Student: The target is the phosphomevalonate dehydratase small subunit-like domain-containing protein from bacteria.

Its sequence is: MRGGSDSMSSNNKKNITIGRGLVAGIAEGEALVSRESLVWSHGVDPTTGKIDDVRVSICGECVKDKILIYPIGKGSTSGATWMLEAVRCGNGPKAIINNETELIIVAGAVLSQKLYGKNIPVIDRTDKDLTEEIKTGDIVRVDGVKGIVEVVKRV

The starting minibinder is: MKKSDKEVSGTFLDALEERLSKSDDPKQKKLLKVLKYFRKKYEAGDEISREYFIIILLAYLTEDDPQYEALIKMASENKDFKKFYNAFKSKLNQ

Computed backbone of the complex, before any changes:
Amino acid sequence: MRGGSDSMSSNNKKNITIGRGLVAGIAEGEALVSRESLVWSHGVDPTTGKIDDVRVSICGECVKDKILIYPIGKGSTSGATWMLEAVRCGNGPKAIINNETELIIVAGAVLSQKLYGKNIPVIDRTDKDLTEEIKTGDIVRVDGVKGIVEVVKRV
Amino acid sequence: MKKSDKEVSGTFLDALEERLSKSDDPKQKKLLKVLKYFRKKYEAGDEISREYFIIILLAYLTEDDPQYEALIKMASENKDFKKFYNAFKSKLNQ
């Protein structure tokens, strides 16, 4: 039997990515995408939300209210407290998507909700490399319960 | 002015301890004492910051919140977490 994939089904697969939901929540916003690893400690200024690690191509961009997409952190155990300080200052991201999320970042997102009431859904191990499939400025919806990432609008 | 690791972690630890100090729950009072113990070791340079944050994570996981099931599974697959979890639970039960 021919069929099974039509243009509507194919378009849904292009815009829908499945991953592992690590922190529950729903968020929608503008993507900020790095193909390089990011570090929160000494890499994001918590008082401004700006990336100040000169080694990354998105240095100078602000993480506040972004769907932050990057492959993996750099193994810093201080990353949770630096992310939490950014949240306390009002500069936290809206969601985080990784190829692989460090446990310390998941802990930071959990504590962000418990201490500051800021829900930051987290998804990793996506079935596509979203650092290549999503561009900075795309509007992205994140469902951390179902592990679903949807591109709502492309730039 | 860039903040230091100690300033950033101090702000977080102060907030956590303040929240716990306001609780009448005996379980959270006990948790506060254990966190102060490990904070003292961390600030003296005895422990790496990863161990301390895993201990804080354990404090929240002991609240039996089902929304963190994926985190618990992820953490249980980390061999260092199991070691630090056992140390934390041992101190919590003293």

Tutor: Every structure and binding effect we discuss is predicted by computation, not measured.

Student: What happens with D to Q at position 5 and Y to F at position 68 of the binder?

Tutor: The pair is predicted to be harmful, so the starting design remains the current lead. In helix 1, Q5 keeps the hydrogen bond to target W82, adds packing there and bonds to target S78. Loop residue F68 rests on target V110, as tyrosine does. These contacts don't explain the decline.

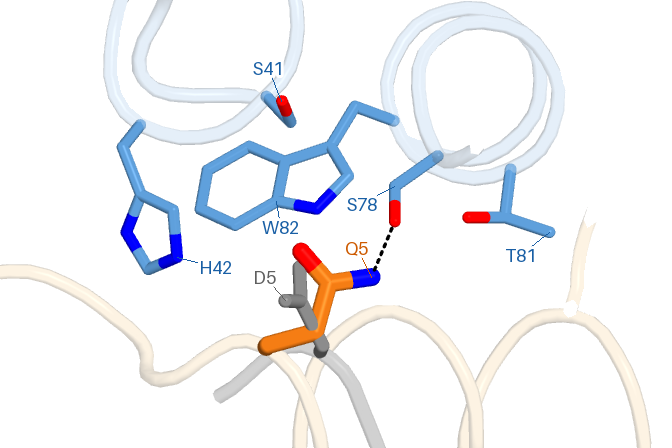
D to Q at position 5, with the old side chain gray, the new one orange, and target residues including S78 and W82 blue. Here and below, any dashes link polar atoms that lie close in one sampled model; a bond that most other predictions lack is treated as absent in the text.

Student: And D to M at position 5, with A to G at position 70?

Tutor: This design also underperforms in silico. M5 trades the hydrogen bond to target W82 for packing against target S78. Position 70 makes no lasting contact either way, though glycine may loosen helix 4. Either mutation could be responsible.

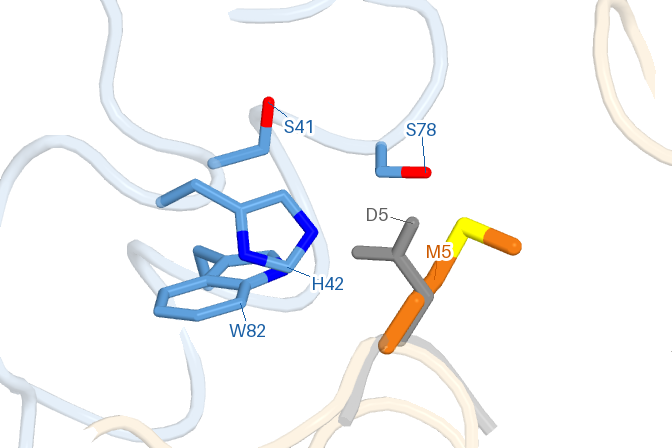
D to M at position 5, near target H42, S78 and W82.

Student: What about E to K at position 63 and M to H at position 74?

Tutor: They are predicted to be harmless, but bring no gain and aren't kept. Neither the loop position 63 nor position 74 in helix 4 engages the target consistently, before or after.

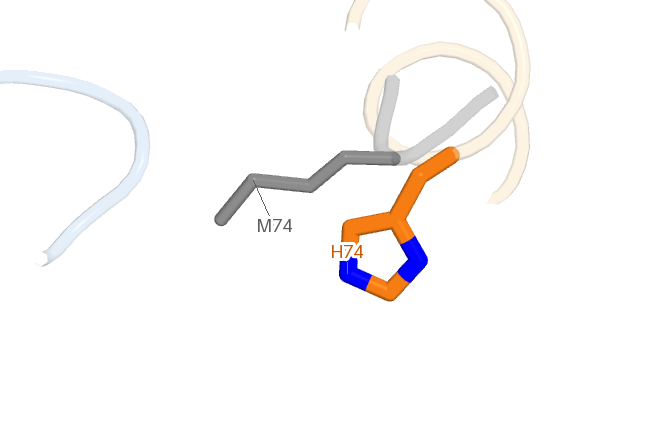
M to H at position 74, with no target residue close enough to draw.

Student: What does K to E at position 91 do?

Tutor: It gives a better predicted binder, which becomes the current lead. This helix 5 site has no stable target contact with either residue, so the effect is presumably indirect. Elsewhere, binder K2 gains a hydrogen bond to the backbone of target H42 and contact with target D52, but the link to the mutation is unclear.

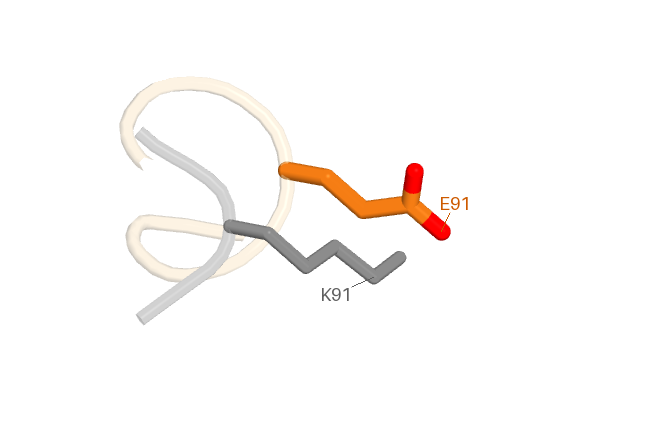
K to E at position 91, with no target residue within drawing range.

Student: How about R to Y at position 19 and L to V at position 58?

Tutor: This design outperforms the current lead in silico, and both mutations carry forward. In helix 1, R19 touches target L115 and bonds to its backbone, whereas Y19 lies against both K114 and L115. A ring may suit those hydrocarbon surfaces. In helix 3, V58 retains leucine's contacts with target A107, V110 and L111. Binder K2 loses its new contacts, while K3 gains a salt bridge to target E85. This comparison can't apportion the credit.

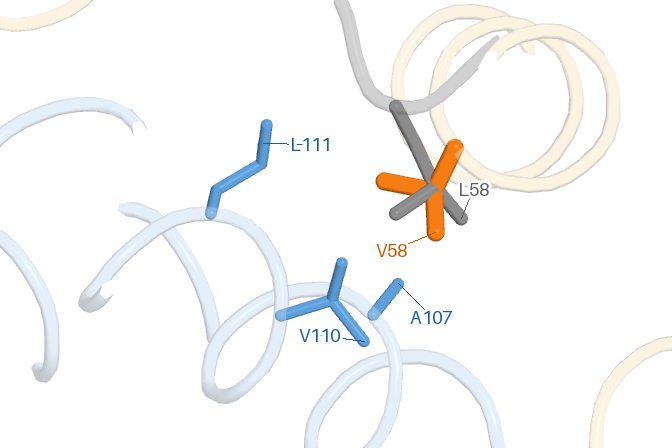
L to V at position 58, beside target A107, V110 and L111.

Student: What comes of K to Y at position 3 and M to E at position 74?

Tutor: Predicted binding is about level, so the current lead stays. In the opening loop, Y3 keeps contact with target T47, W82 and E85 and adds P46. A hydrogen bond replaces the E85 salt bridge, and lysine's positive charge no longer sits near target R88. Meanwhile, E74 keeps target L103 but loses methionine's packing against R20, L22 and V106. Gains and losses may cancel.

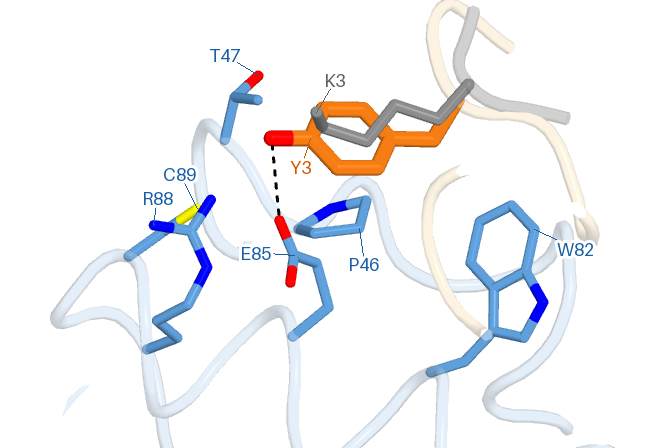
K to Y at position 3, among target P46, T47, W82, E85 and R88.

Student: And Y to R at position 19, with Y to I at position 68?

Tutor: That is a far poorer predicted binder. R19 still touches target L115, but meets K114 through a backbone hydrogen bond instead of packing. I68 stays against target V110, and binder K3 loses its salt bridge to target E85. Removing either aromatic ring could be costly.

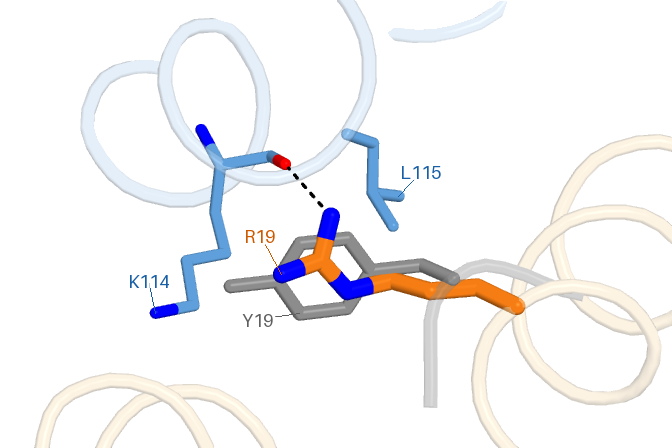
Y to R at position 19, beside target K114 and L115.

Student: How does A to D at position 70 fare?

Tutor: It is predicted to be harmless, without earning a place in the current lead. Alanine only grazes target G21 and L22, while aspartate forms a salt bridge with target R20. The attraction may merely repay the cost of drawing charges out of water.

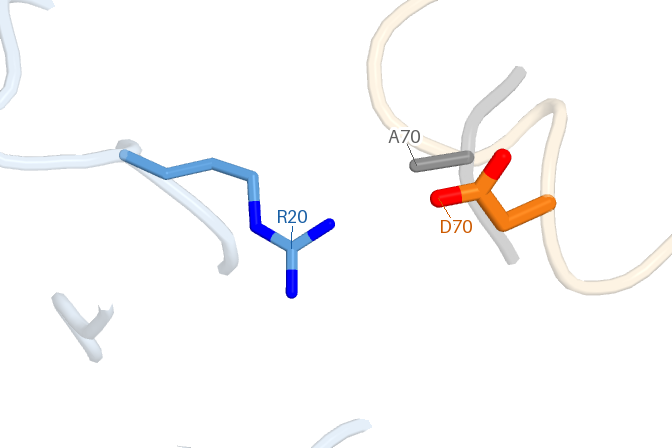
A to D at position 70, near target R20.

Student: What about I to Q at position 54?

Tutor: The design is less likely to bind, by the model. Both side chains reach from helix 3 to target I104, but a polar amide probably suits that nonpolar neighbour less well.

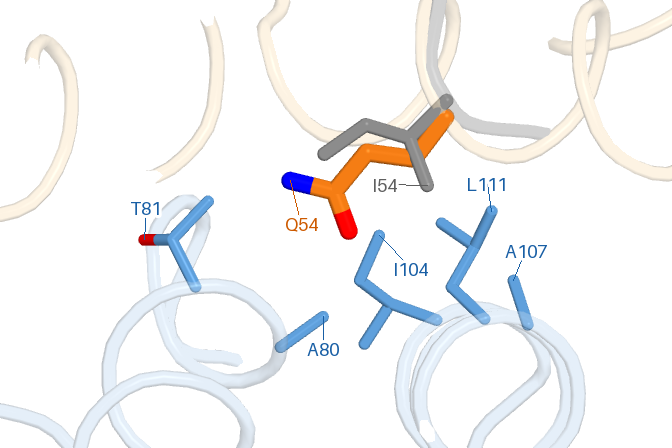
I to Q at position 54, among target A80, I104, A107 and L111.

Student: And Q to S at position 67, with A to V at position 70?

Tutor: Together they underperform in silico. Shortening loop residue 67 removes a faint contact with target A24, and V70 brushes target R20 in place of G21 and L22. Such marginal contacts offer little explanation.

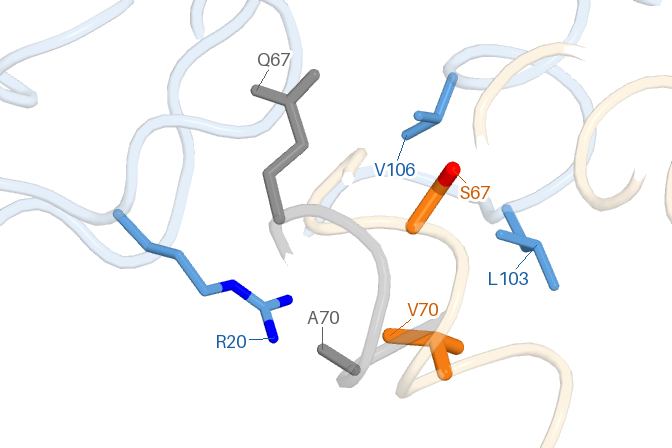
Q to S at position 67 and A to V at position 70, with target R20, L103 and V106.

Student: What happens with E to S at position 51 and M to F at position 74?

Tutor: By the model, binding is about as likely as before, and neither mutation is kept. In helix 3, S51 holds on to target T77 but loses I104. F74 retains only target L103 from methionine's partners. New contacts elsewhere, including a hydrogen bond from binder E47 to target T77, may compensate.

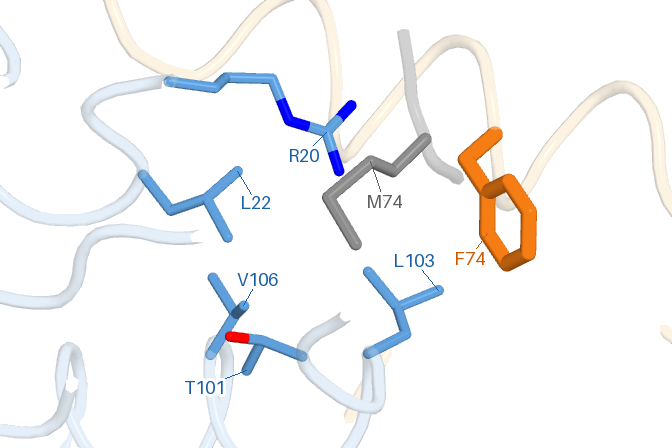
M to F at position 74, near target R20, L22, L103 and V106.

Student: What does Y to R at position 19 do alone?

Tutor: It is predicted to be very harmful. Arginine touches target L115 and bonds to its backbone, but gives up the packing against K114. This isolates the value of Y19, and suggests that covering this patch with a ring matters more than a backbone hydrogen bond.

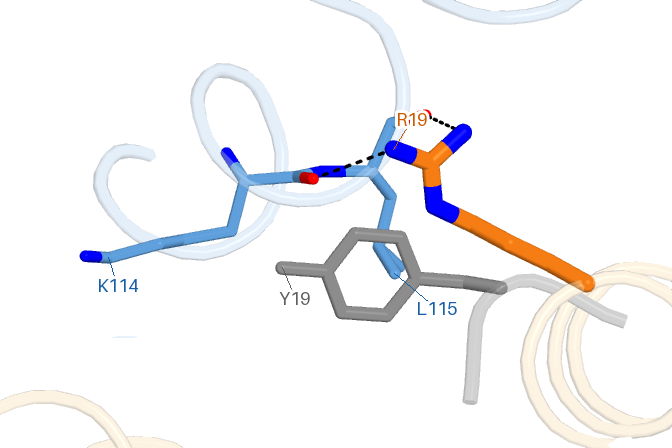
Y to R at position 19, with target K114 and L115.

Student: And L to M at position 57?

Tutor: The design performs about the same in silico, so leucine stays. In helix 3, L57 only skims target L111, and M57 has no persistent contact, so there is probably little to lose.

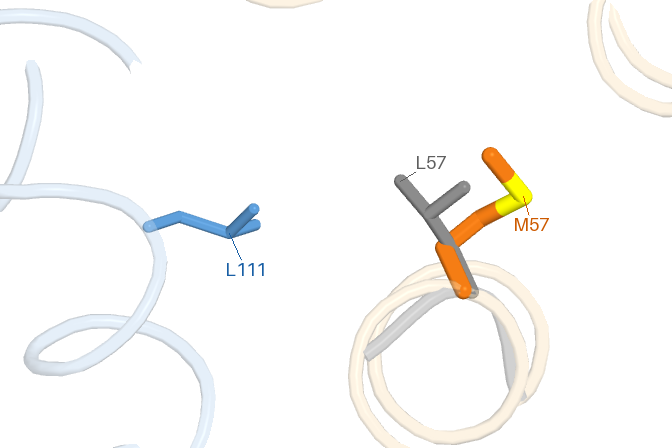
L to M at position 57, near target L111.

Student: How about E to S at position 47?

Tutor: This mutation is predicted to be helpful and joins the current lead. Glutamate at this helix 3 site has no regular target partner in the preceding lead, whereas serine hydrogen-bonds to target T77. Its short side chain probably places a hydroxyl well for the threonine without bringing a charge along.

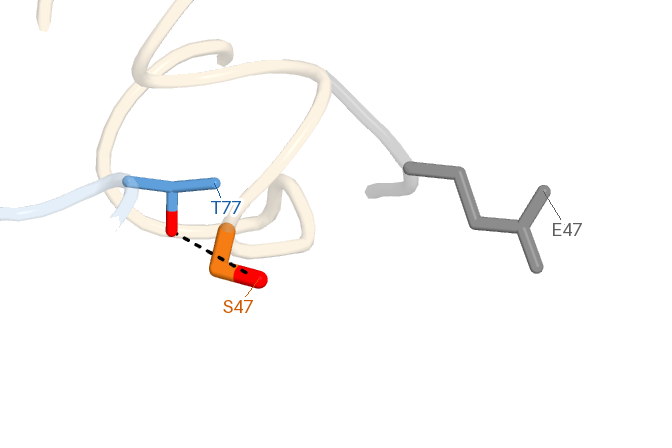
E to S at position 47, beside target T77.

Student: What about K to Y at position 3 and N to Y at position 78?

Tutor: The result is more likely to bind, by the model, and becomes the current lead. Y3 again adds target P46, swaps the E85 salt bridge for a hydrogen bond and removes the like charge near R88. Loop residue Y78 reaches target L103, where asparagine makes no steady contact. Binder T11 also gains a hydrogen bond to target E85, and binder A15 meets target L115. Added aromatic packing may explain the gain, but neither mutation is tested alone.

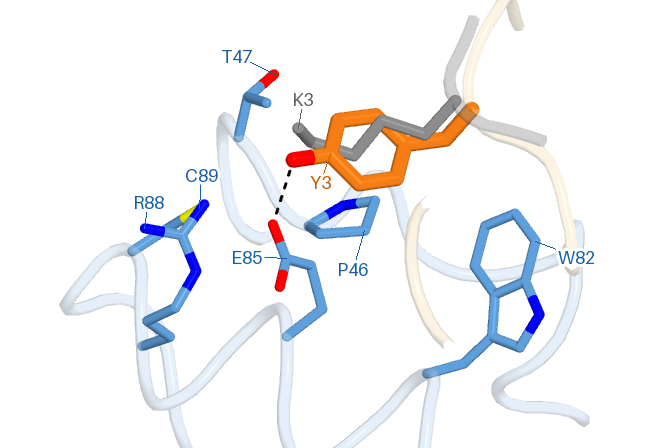
K to Y at position 3, with target P46, T47, W82, E85 and R88.

Student: And Y to L at position 68?

Tutor: It underperforms by a wide margin in silico, so tyrosine stays. Both residues lie against target V110, so the contacts alone don't explain the drop. Tyrosine's shape or hydroxyl may matter. The poorer designs containing F68 or I68 fit that idea, though each carries another mutation.

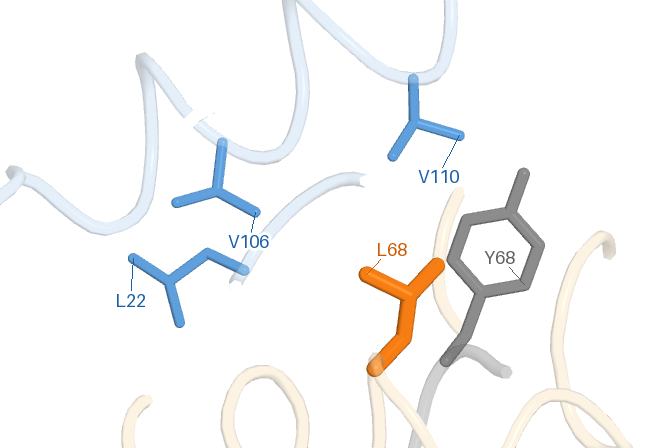
Y to L at position 68, near target L22, V106 and V110.

Student: Which design comes out best overall?

Tutor: The one combining K to Y at position 3, R to Y at position 19, E to S at position 47, L to V at position 58, N to Y at position 78 and K to E at position 91. It is a far better predicted binder than the start, with a confidently modelled interface.

Its sequence is: MKYSDKEVSGTFLDALEEYLSKSDDPKQKKLLKVLKYFRKKYEAGDSISREYFIIILVAYLTEDDPQYEALIKMASEYKDFKKFYNAFKSELNQ

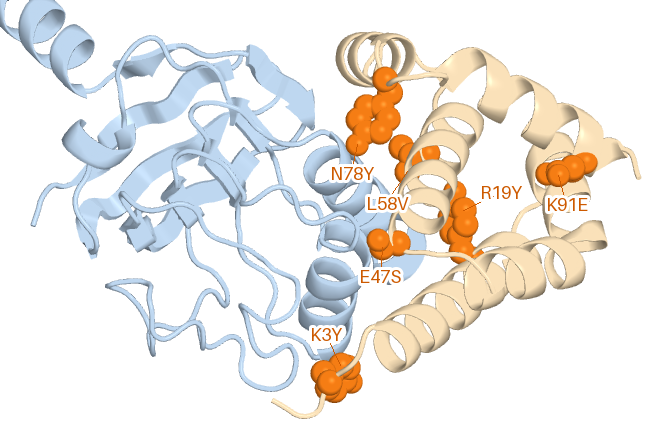
The final complex, with the target pale blue, the binder pale orange and side chains that differ from the start as orange spheres.

Student: So what does this target want from a binder?

Tutor: The predictions favor nonpolar packing along the target's helical surface from L103 to L115, supplied by binder F12, Y19, I54, I55, V58, Y68 and L71. The clearest preferences are tyrosine at 19, against target K114 and L115, and tyrosine at 68, against target V110. They also favor isoleucine over glutamine at 54, and a small hydroxyl side chain at 47 for target T77.

Tyrosines at 3 and 78 are supported as a pair, and glutamate at 91 is favored for unclear reasons. D5, bonded to target W82, seems worth keeping, though its replacements never come alone. Positions 57 and 74 appear tolerant. The predictions argue against arginine at 19, leucine at 68 and a polar amide at 54, and against assuming that an extra salt bridge or hydrogen bond will improve a design.